Editing a minibinder against a MarR family protein

The target was a MarR family protein from Actinomycetes, possibly a single domain of it.

Target sequence: MIAFGTQLVGRTEKALNALLLQELAGTGLDEHRWIALTLTTAGGDDVTGRIARALRVDRATATARLAELAASGLVRIDGPEMVATPRGVALRDRIVAAIGRITADLWGDLPADDLAVAGDVLRTVLSRAEVALAAR

Starting binder sequence: SRRRRRSDDDDEDDEAFIELMIILALAFAYLMKNGASKEEIQEFLESLESVNEYVERSGSLDPRLKRAFAIFYILANLFLSRLLS

The predicted pose of the binder on its target:
């Protein structure tokens, strides 16, 4: 049994990410382009900057991900904005539905109070880690 | 008459437009490298037309950026229109 802490959290995240990558297989998207497509579909100001922050990459790298999506017909430029195409929205929706089924299977019968406590703990630790990283 | 004064907002508009031009250039390169489908080419041309309309209406973009885009617009259309015929 793995005690709650950094090791358990890390193994859990890797397992969940592996399930996401299985759903992305056969779609032509890797994780970075999936995140870029999702944020483009959500819209809002400065999509490139939000992608860069989400992926922890520079703006040039976020721009390259958007160009790859544009070349695949999943996003396009509309005036001064990046938007998802109907094909991009449809692909995002298929992946979201698949993730939703996995999420329901993994989390759906867990008690809400247990999830709330776990969430509070993880948010606290994440905040402390981000402060420690900023101090370096 | 020529305007000498530019605001921080004008510089941000120019920088944002440069990013859009880079996206278009990289997407074009990907299309040429990877044997694009007609649907992918059509989506790119729609983006190209949308940016062209934005450039034509813009009063704040640096004229040098407008000229660079106009050259790219002509060349990309010339090249890609043949692939759709």

Every structure and binding outcome here was predicted by computer, and none was measured in an assay.

The first design made four edits to the starting binder: Ala16Leu, Leu20Arg, Leu31Ile and Tyr54Trp. Together, they were a large improvement for predicted binding. Binder Ala16 had made no lasting contact, whereas leucine reached target Pro80. At binder position 20, leucine had rested on target Ile77 and Pro80; arginine lay against Ile77 and Met82 and hydrogen-bonded to the Pro80 backbone. The other two positions kept their partners. Fuller coverage around the proline may have helped, though no single edit could take the credit. This design became the parent sequence, the base for further edits.

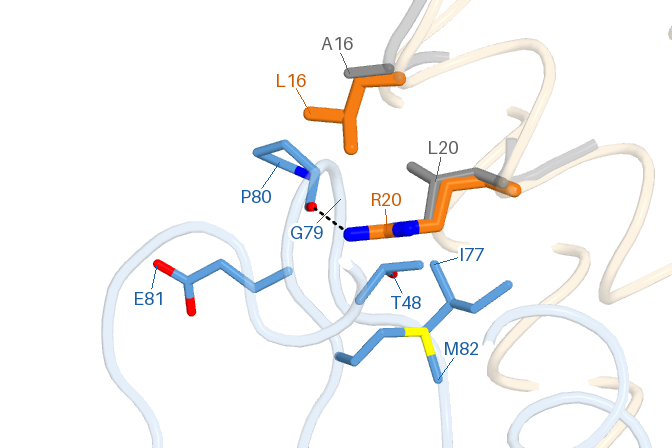
Leu20Arg and Ala16Leu near target Ile77, Pro80 and Met82, with old side chains in gray, new ones in orange and target residues in blue. Throughout, dashed lines are the polar contacts of just the one model drawn; some don't hold up in repeat predictions, and the text doesn't count them.

Next came Arg20Trp, Leu26Phe, Ser47Phe and Trp54Met, whose predicted effect on binding was strongly unfavorable. No reliable bound structure emerged, so there were no new contacts to inspect. In the parent sequence, the small binder Ser47 had hydrogen-bonded to the backbone of target Ile77. A phenylalanine side chain cannot do that, and three new aromatic groups may also have crowded the interface.

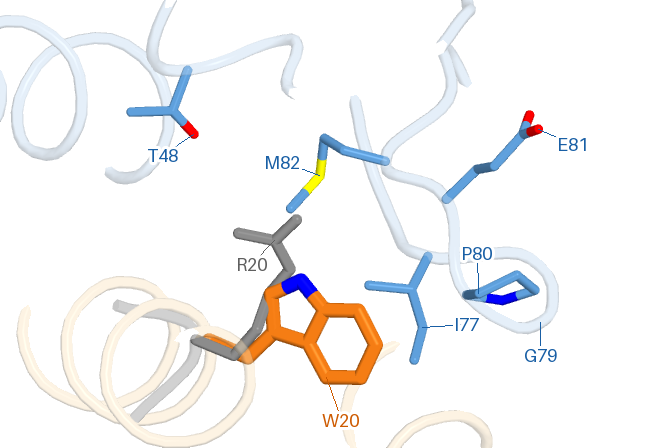
Arg20Trp, shown with target Ile77, Pro80 and Met82.

The variant with Arg2His, Ser50Thr, Arg64Ala and Arg82Lys was expected to bind about as well as the parent sequence, which was retained. Of these binder positions, only 50 touched the target steadily. Threonine, which shares serine's hydroxyl, preserved the hydrogen bonds to the backbone of target Ile77 and Gly79 and added a contact with Asp78, without evident benefit.

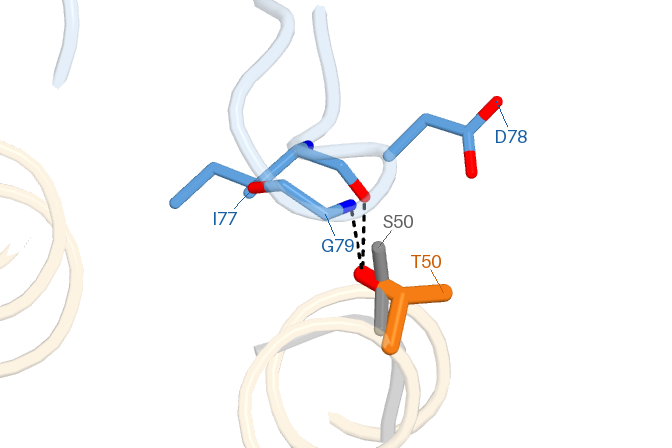
Ser50Thr beside target Ile77, Asp78 and Gly79.

Introduced as a pair, Leu24Ala and Ala27Val were a neutral change for modelled binding and were not kept. The shortened binder residue 24 almost lost target Ile77, while valine at binder position 27 leaned on target Ala70 instead of Ala71. Other contacts came and went, including a new salt bridge from binder Glu15 to target Arg59, so gains may have offset losses.

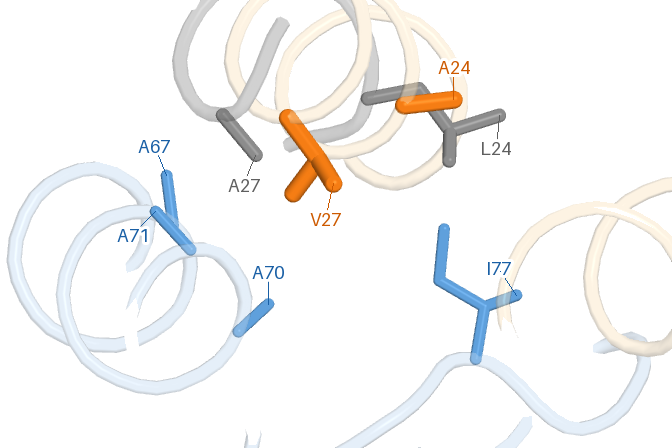
Ala27Val and Leu24Ala with target Ala70, Ala71 and Ile77.

For Asp9Leu with Glu43Asn, the computed effect on binding was favorable. Binder position 9 had no stable target contact before or after. Binder Glu43 had lain against target Gly73 and Thr85; asparagine stayed by Gly73 and hydrogen-bonded to the backbone of Ala70 and Val75. An amide can donate hydrogen bonds where a carboxylate cannot, which made this the likelier source of the gain, although it was not tested alone. Both edits entered the parent sequence.

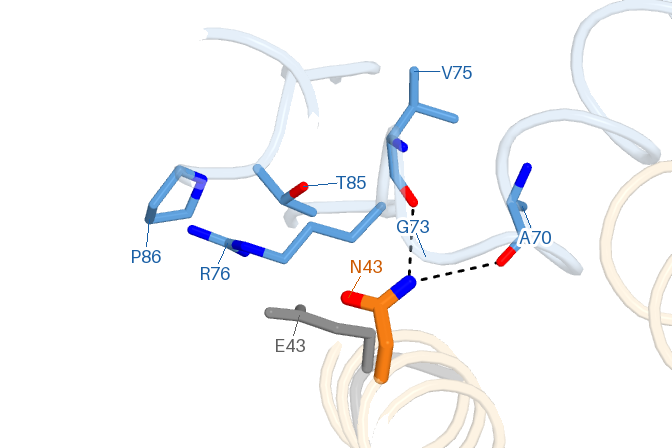
Glu43Asn among target Ala70, Gly73, Val75 and Thr85.

With Leu26Arg and Glu40Tyr, the binder was predicted to hold the target far less tightly than this new parent sequence. Binder Glu40 had touched target Ser72 and formed a salt bridge with Arg87. Tyrosine gave these up for target Ala71 and Gly73, hydrogen-bonding to the Ala71 backbone. Binder residue 26 kept its partners, but binder Ile23, Ala27 and Tyr30 lost target Leu66, Ala71 and Glu68, respectively, suggesting that the first helix sat less well.

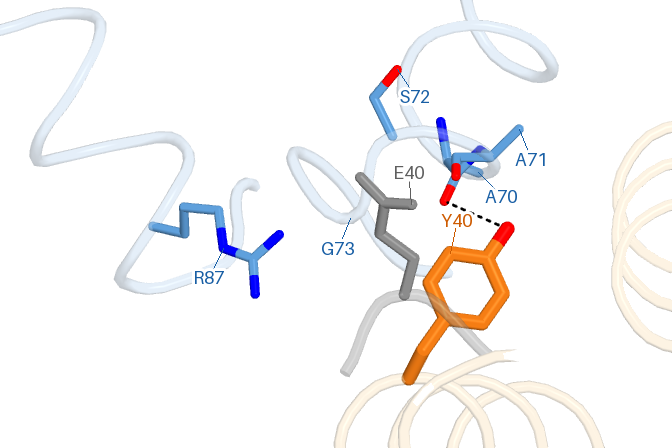
Glu40Tyr with target Ala71, Ser72, Gly73 and Arg87.

Made together, Ile23Trp, Ala27Gly, Glu46Tyr and Trp54Leu were a severe setback for predicted binding, and the binder could not be placed with confidence. Binder Ile23 had nestled among target Thr63, Leu66, Ala67, Ile77 and Met82. Tryptophan may have been too large for that hollow, while glycine at binder position 27 removed a methyl group facing target Ala67 and Ala71 and could have loosened the helix.

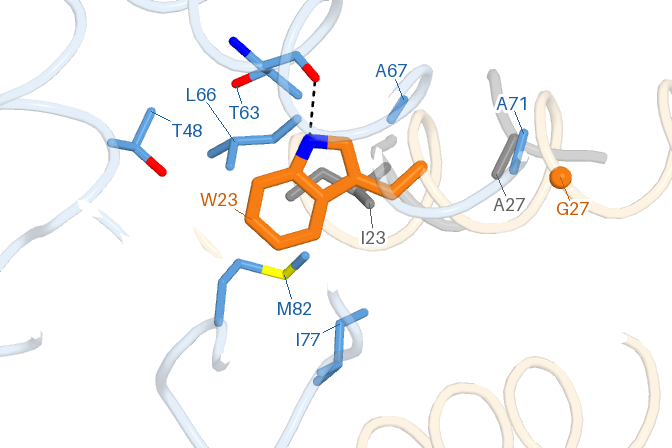
Ile23Trp and Ala27Gly with target Leu66, Ala67, Ala71 and Met82.

The modelled effect of Leu16Gln, Arg20Lys, Leu24Ser and Ser50Lys on binding was sharply unfavorable. Replacing the two binder leucines with polar residues cost their nonpolar contacts with target Pro80 and Ile77. Binder Lys20 touched Pro80 without arginine's hydrogen bond, and binder Lys50 traded serine's bonds to the target backbone for a salt bridge with target Asp78. The whole binder shifted, and the new charge pair apparently could not make up the losses.

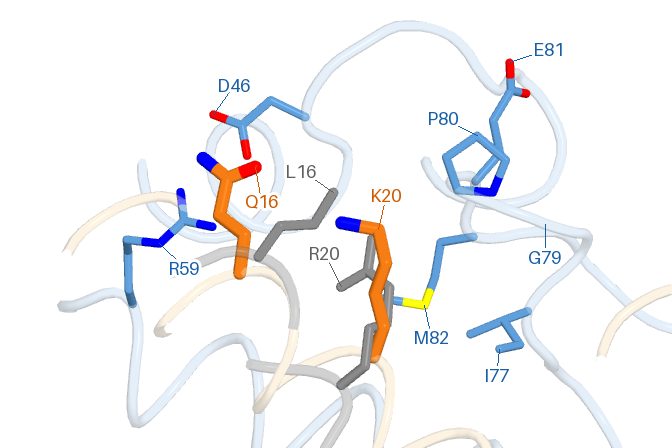
Arg20Lys and Leu16Gln with target Arg59, Ile77, Pro80 and Met82.

A design carrying Ile23Glu, Tyr30Asp, Glu40Gln and Ser50Asp was expected to bind much more weakly than the parent sequence. It yielded no trustworthy complex, so only the old contacts offered clues. Binder position 23 had faced a largely nonpolar hollow, where burying a carboxylate would probably be costly. Aspartate at binder position 30 might also have repelled target Glu68, which the tyrosine had touched.

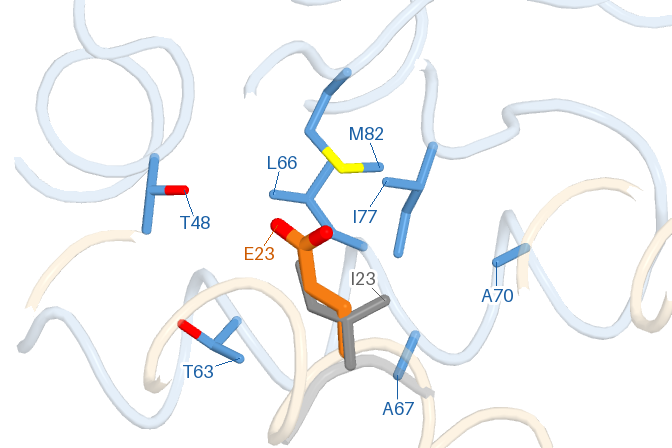
Ile23Glu, overlaid on the parent sequence's bound position, with target Leu66, Ala67, Ile77 and Met82.

Introduced into the binder, Glu19Gln, Glu40Ser, Ser47Gln and Ser50Asn were a major setback for computed binding. The two glutamates' salt bridges to target Arg59 and Arg87 disappeared. Binder Gln47 still bonded to the backbone of target Ile77, but binder Asn50 only grazed that strand, and the unedited binder Asn43 lost its backbone hydrogen bonds too. Losing so many polar links at once plausibly explained the drop.

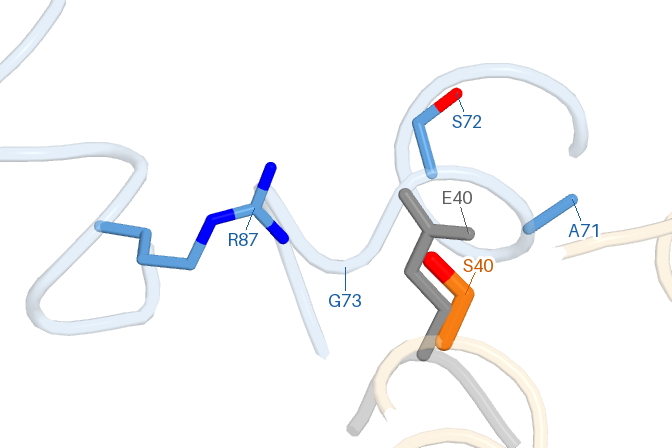
Glu40Ser near target Ala71, Ser72, Gly73 and Arg87.

The combination of Leu16Thr, Arg20Leu, Ile22Lys and Leu26Gln had essentially no predicted effect on binding, and the parent sequence stood. Binder Thr16 still met target Pro80, and binder Leu20 covered target Ile77 and Pro80 without the hydrogen bond. Binder residues 22 and 26 now only brushed the target helix around Thr63. This suggested that those two positions were forgiving, and that arginine at binder position 20 was not essential.

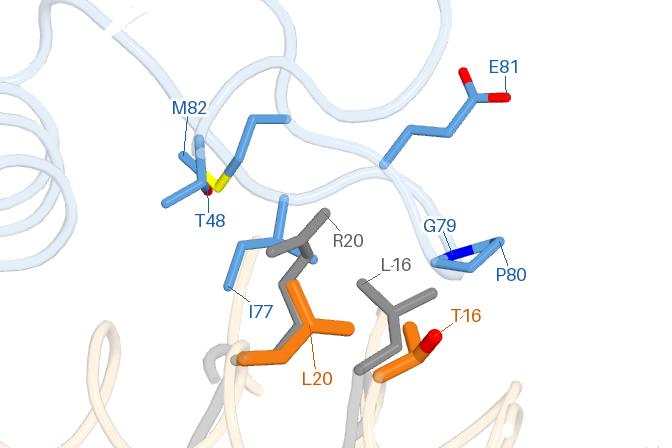
Arg20Leu and Leu16Thr beside target Ile77, Pro80 and Met82.

The Leu16Arg, Glu19Lys, Leu26Glu and Glu46Asp variant was predicted to bind far less avidly than the parent sequence. Binder Glu19 had paired with target Arg59; lysine put a positive charge beside it. New salt bridges did form, from binder Lys19 to target Asp46 and from binder Arg16 to target Glu81, but binder Glu26 scarcely reached the target alanines that leucine had covered. Repulsion and thinner packing may have outweighed the new pairs.

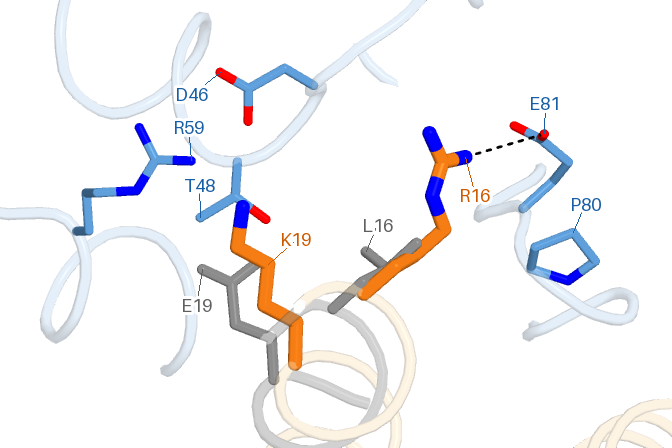
Glu19Lys and Leu16Arg with target Asp46, Arg59, Pro80 and Glu81.

Ser50Thr returned alongside Gly59Asp, a neutral change for predicted binding that was not adopted. Binder residue 59 sat in a loop without a steady target partner. Threonine again kept serine's hydrogen bonds to the backbone of target Ile77 and Gly79 while touching Asp78, supporting the idea that either small hydroxyl side chain suited this spot.

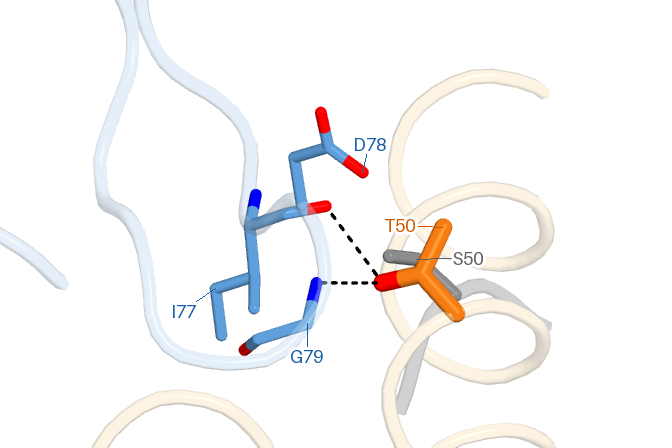
Ser50Thr alongside target Ile77, Asp78 and Gly79.

For Leu16Lys, Glu19Leu, Arg20Asn and Ile22Met, the expected effect on binding was unfavorable. Binder Lys16 left target Pro80 for a salt bridge with Glu81, and binder Leu19 exchanged the bridge to target Arg59 for contact with Thr48 and Thr63. Binder Asn20 bonded to the target backbone but no longer reached Met82, while binder Met22 stayed on Thr63. The bridge from binder Glu40 to target Arg87 also vanished, so the cost may have been spread over several sites.

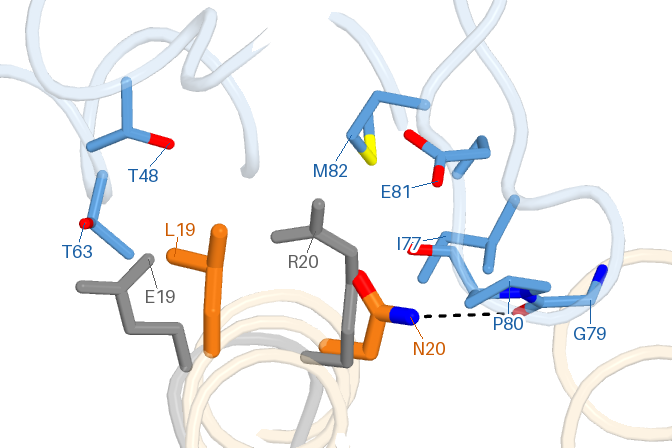
Arg20Asn and Glu19Leu with target Thr48, Thr63, Gly79 and Pro80.

The design with Ile23Leu and Leu26Ile was modelled as binding about as well as the parent sequence, which stayed in place. Binder Leu23 met the same target residues as isoleucine had, and binder Ile26 still covered target Ala64 and Ala67. Size and nonpolar character seemed to matter more here than where the side chain branched.

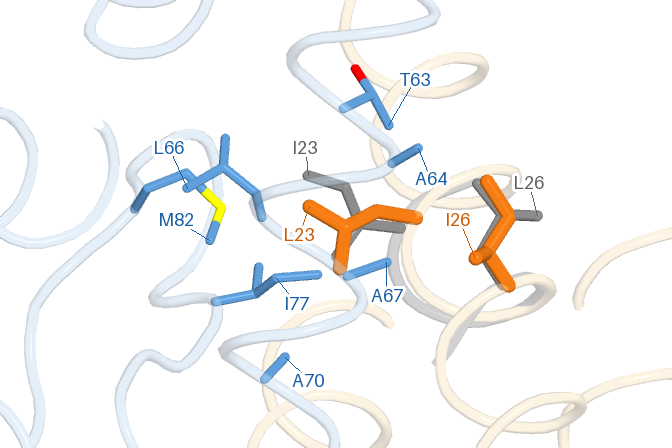
Ile23Leu and Leu26Ile with target Ala64, Leu66, Ala67 and Met82.

Placed in the parent sequence, Ile31Tyr and Ser47Glu were a large setback for predicted binding. Binder Ile31 had rested on target Ala71, which tyrosine hardly touched. Binder Glu47 kept the backbone bond to target Ile77 and added contact with Arg76, yet binder Ile23, Leu26 and Ala27 all lost contacts along the target helix. The larger side chains may have propped the surfaces apart.

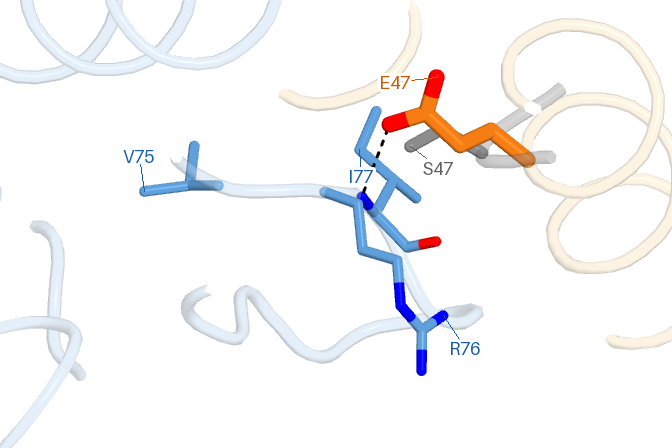
Ser47Glu next to target Val75, Arg76 and Ile77.

Pairing Tyr30Asp with Glu40Tyr had a strongly unfavorable effect on computed binding. Binder Tyr30 had lain across target Glu68 and Ala71, and aspartate kept almost none of that contact. Binder Tyr40 again abandoned target Ser72 and Arg87, this time for Ala70 and Ala71. As in the earlier Glu40Tyr design, binder Ile23 lost target Leu66 and binder Ala27 lost target Ala71, hinting that the new ring intruded on the first helix's place.

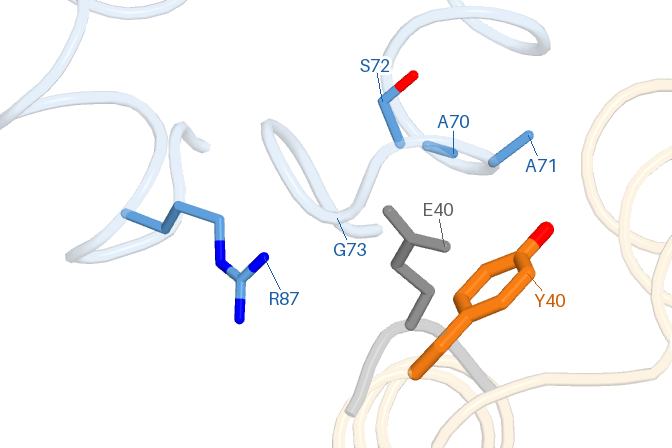
Glu40Tyr beside target Ala70, Ala71, Ser72 and Arg87.

The variant bearing Arg5Thr, Leu26Gln, Glu40Asn and Arg82Lys was predicted to bind about as tightly as the parent sequence, and did not replace it. Binder Asn40 lost the salt bridge but hydrogen-bonded to target Arg87 and the Ser72 backbone, so a neutral polar group could apparently stand in for the charge. Binder Gln26 again made only glancing contact, and binder positions 5 and 82 remained outside the interface.

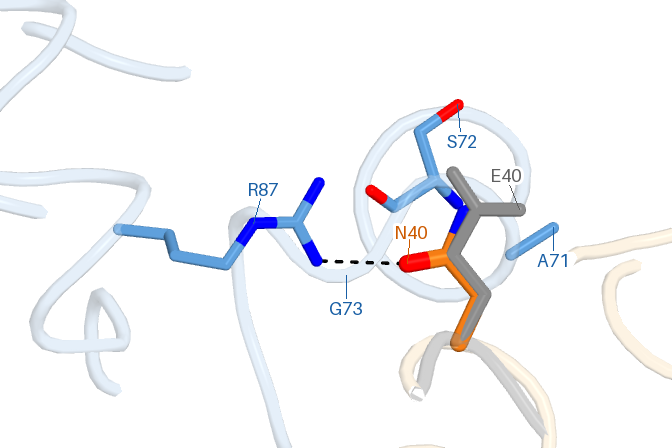
Glu40Asn with target Ser72 and Arg87.

Taken together, Ile22Ser, Tyr30Gln, Glu40Leu and Asn43Thr were a setback for modelled binding. Binder Leu40 touched target Ala71 in place of Ser72 and Arg87, and binder Thr43 lacked asparagine's bonds to the backbone of target Ala70 and Val75. Binder Ser22 nearly lost target Thr63, while binder Gln30 kept only target Ala71. The missing polar links were a plausible cause, though reduced packing could have contributed.

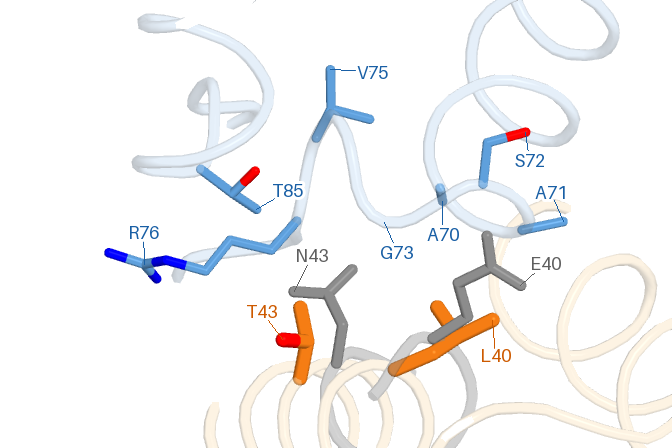
Glu40Leu and Asn43Thr with target Ala70, Ala71, Ser72 and Val75.

The best design overall was therefore the fifth, carrying Asp9Leu, Ala16Leu, Leu20Arg, Leu31Ile, Glu43Asn and Tyr54Trp. It was predicted to bind far better than the starting binder, and its interface was modelled with confidence.

Final binder sequence: SRRRRRSDLDDEDDELFIERMIILALAFAYIMKNGASKEEIQNFLESLESVNEWVERSGSLDPRLKRAFAIFYILANLFLSRLLS

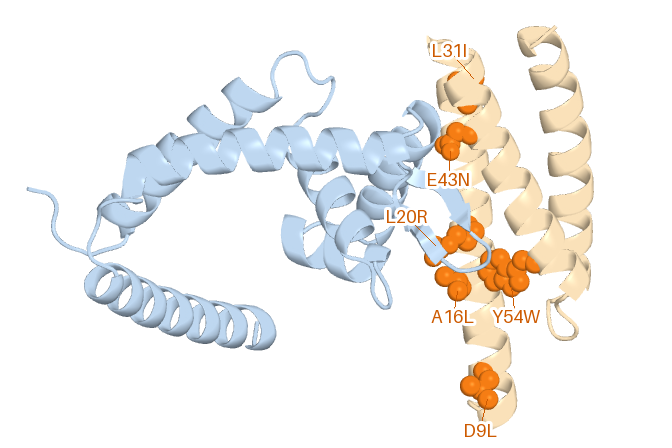
The whole final complex, with the target in pale blue, the binder in pale orange and side chains that differ from the start as orange spheres.

So what did this target want? On the binder's first helix, the predictions favored a medium aliphatic residue, isoleucine or leucine, at position 23, in the hollow lined by target Leu66, Ala67, Ile77 and Met82. They favored covering target Ala71 with a small binder residue 27 plus Tyr30 and Ile31, and surrounding target Pro80 with binder residues 16, 20 and 54, in the best design leucine, arginine and tryptophan. Binder Glu19 complemented target Arg59, while binder positions 22 and 26 accepted some polar replacements.

On the binder's second helix, the predictions favored compact side chains that hydrogen-bonded to the target backbone: asparagine at 43, serine at 47, and serine or threonine at 50. Binder position 40 did best with glutamate or asparagine reaching target Ser72 and Arg87. The binder features to avoid appeared to be charge or great bulk at 23, a positive charge at 19, aspartate at 30, tyrosine at 40, and larger or charged side chains at 47 and 50. Because every design combined several edits, each of these preferences remained an inference from predicted binding.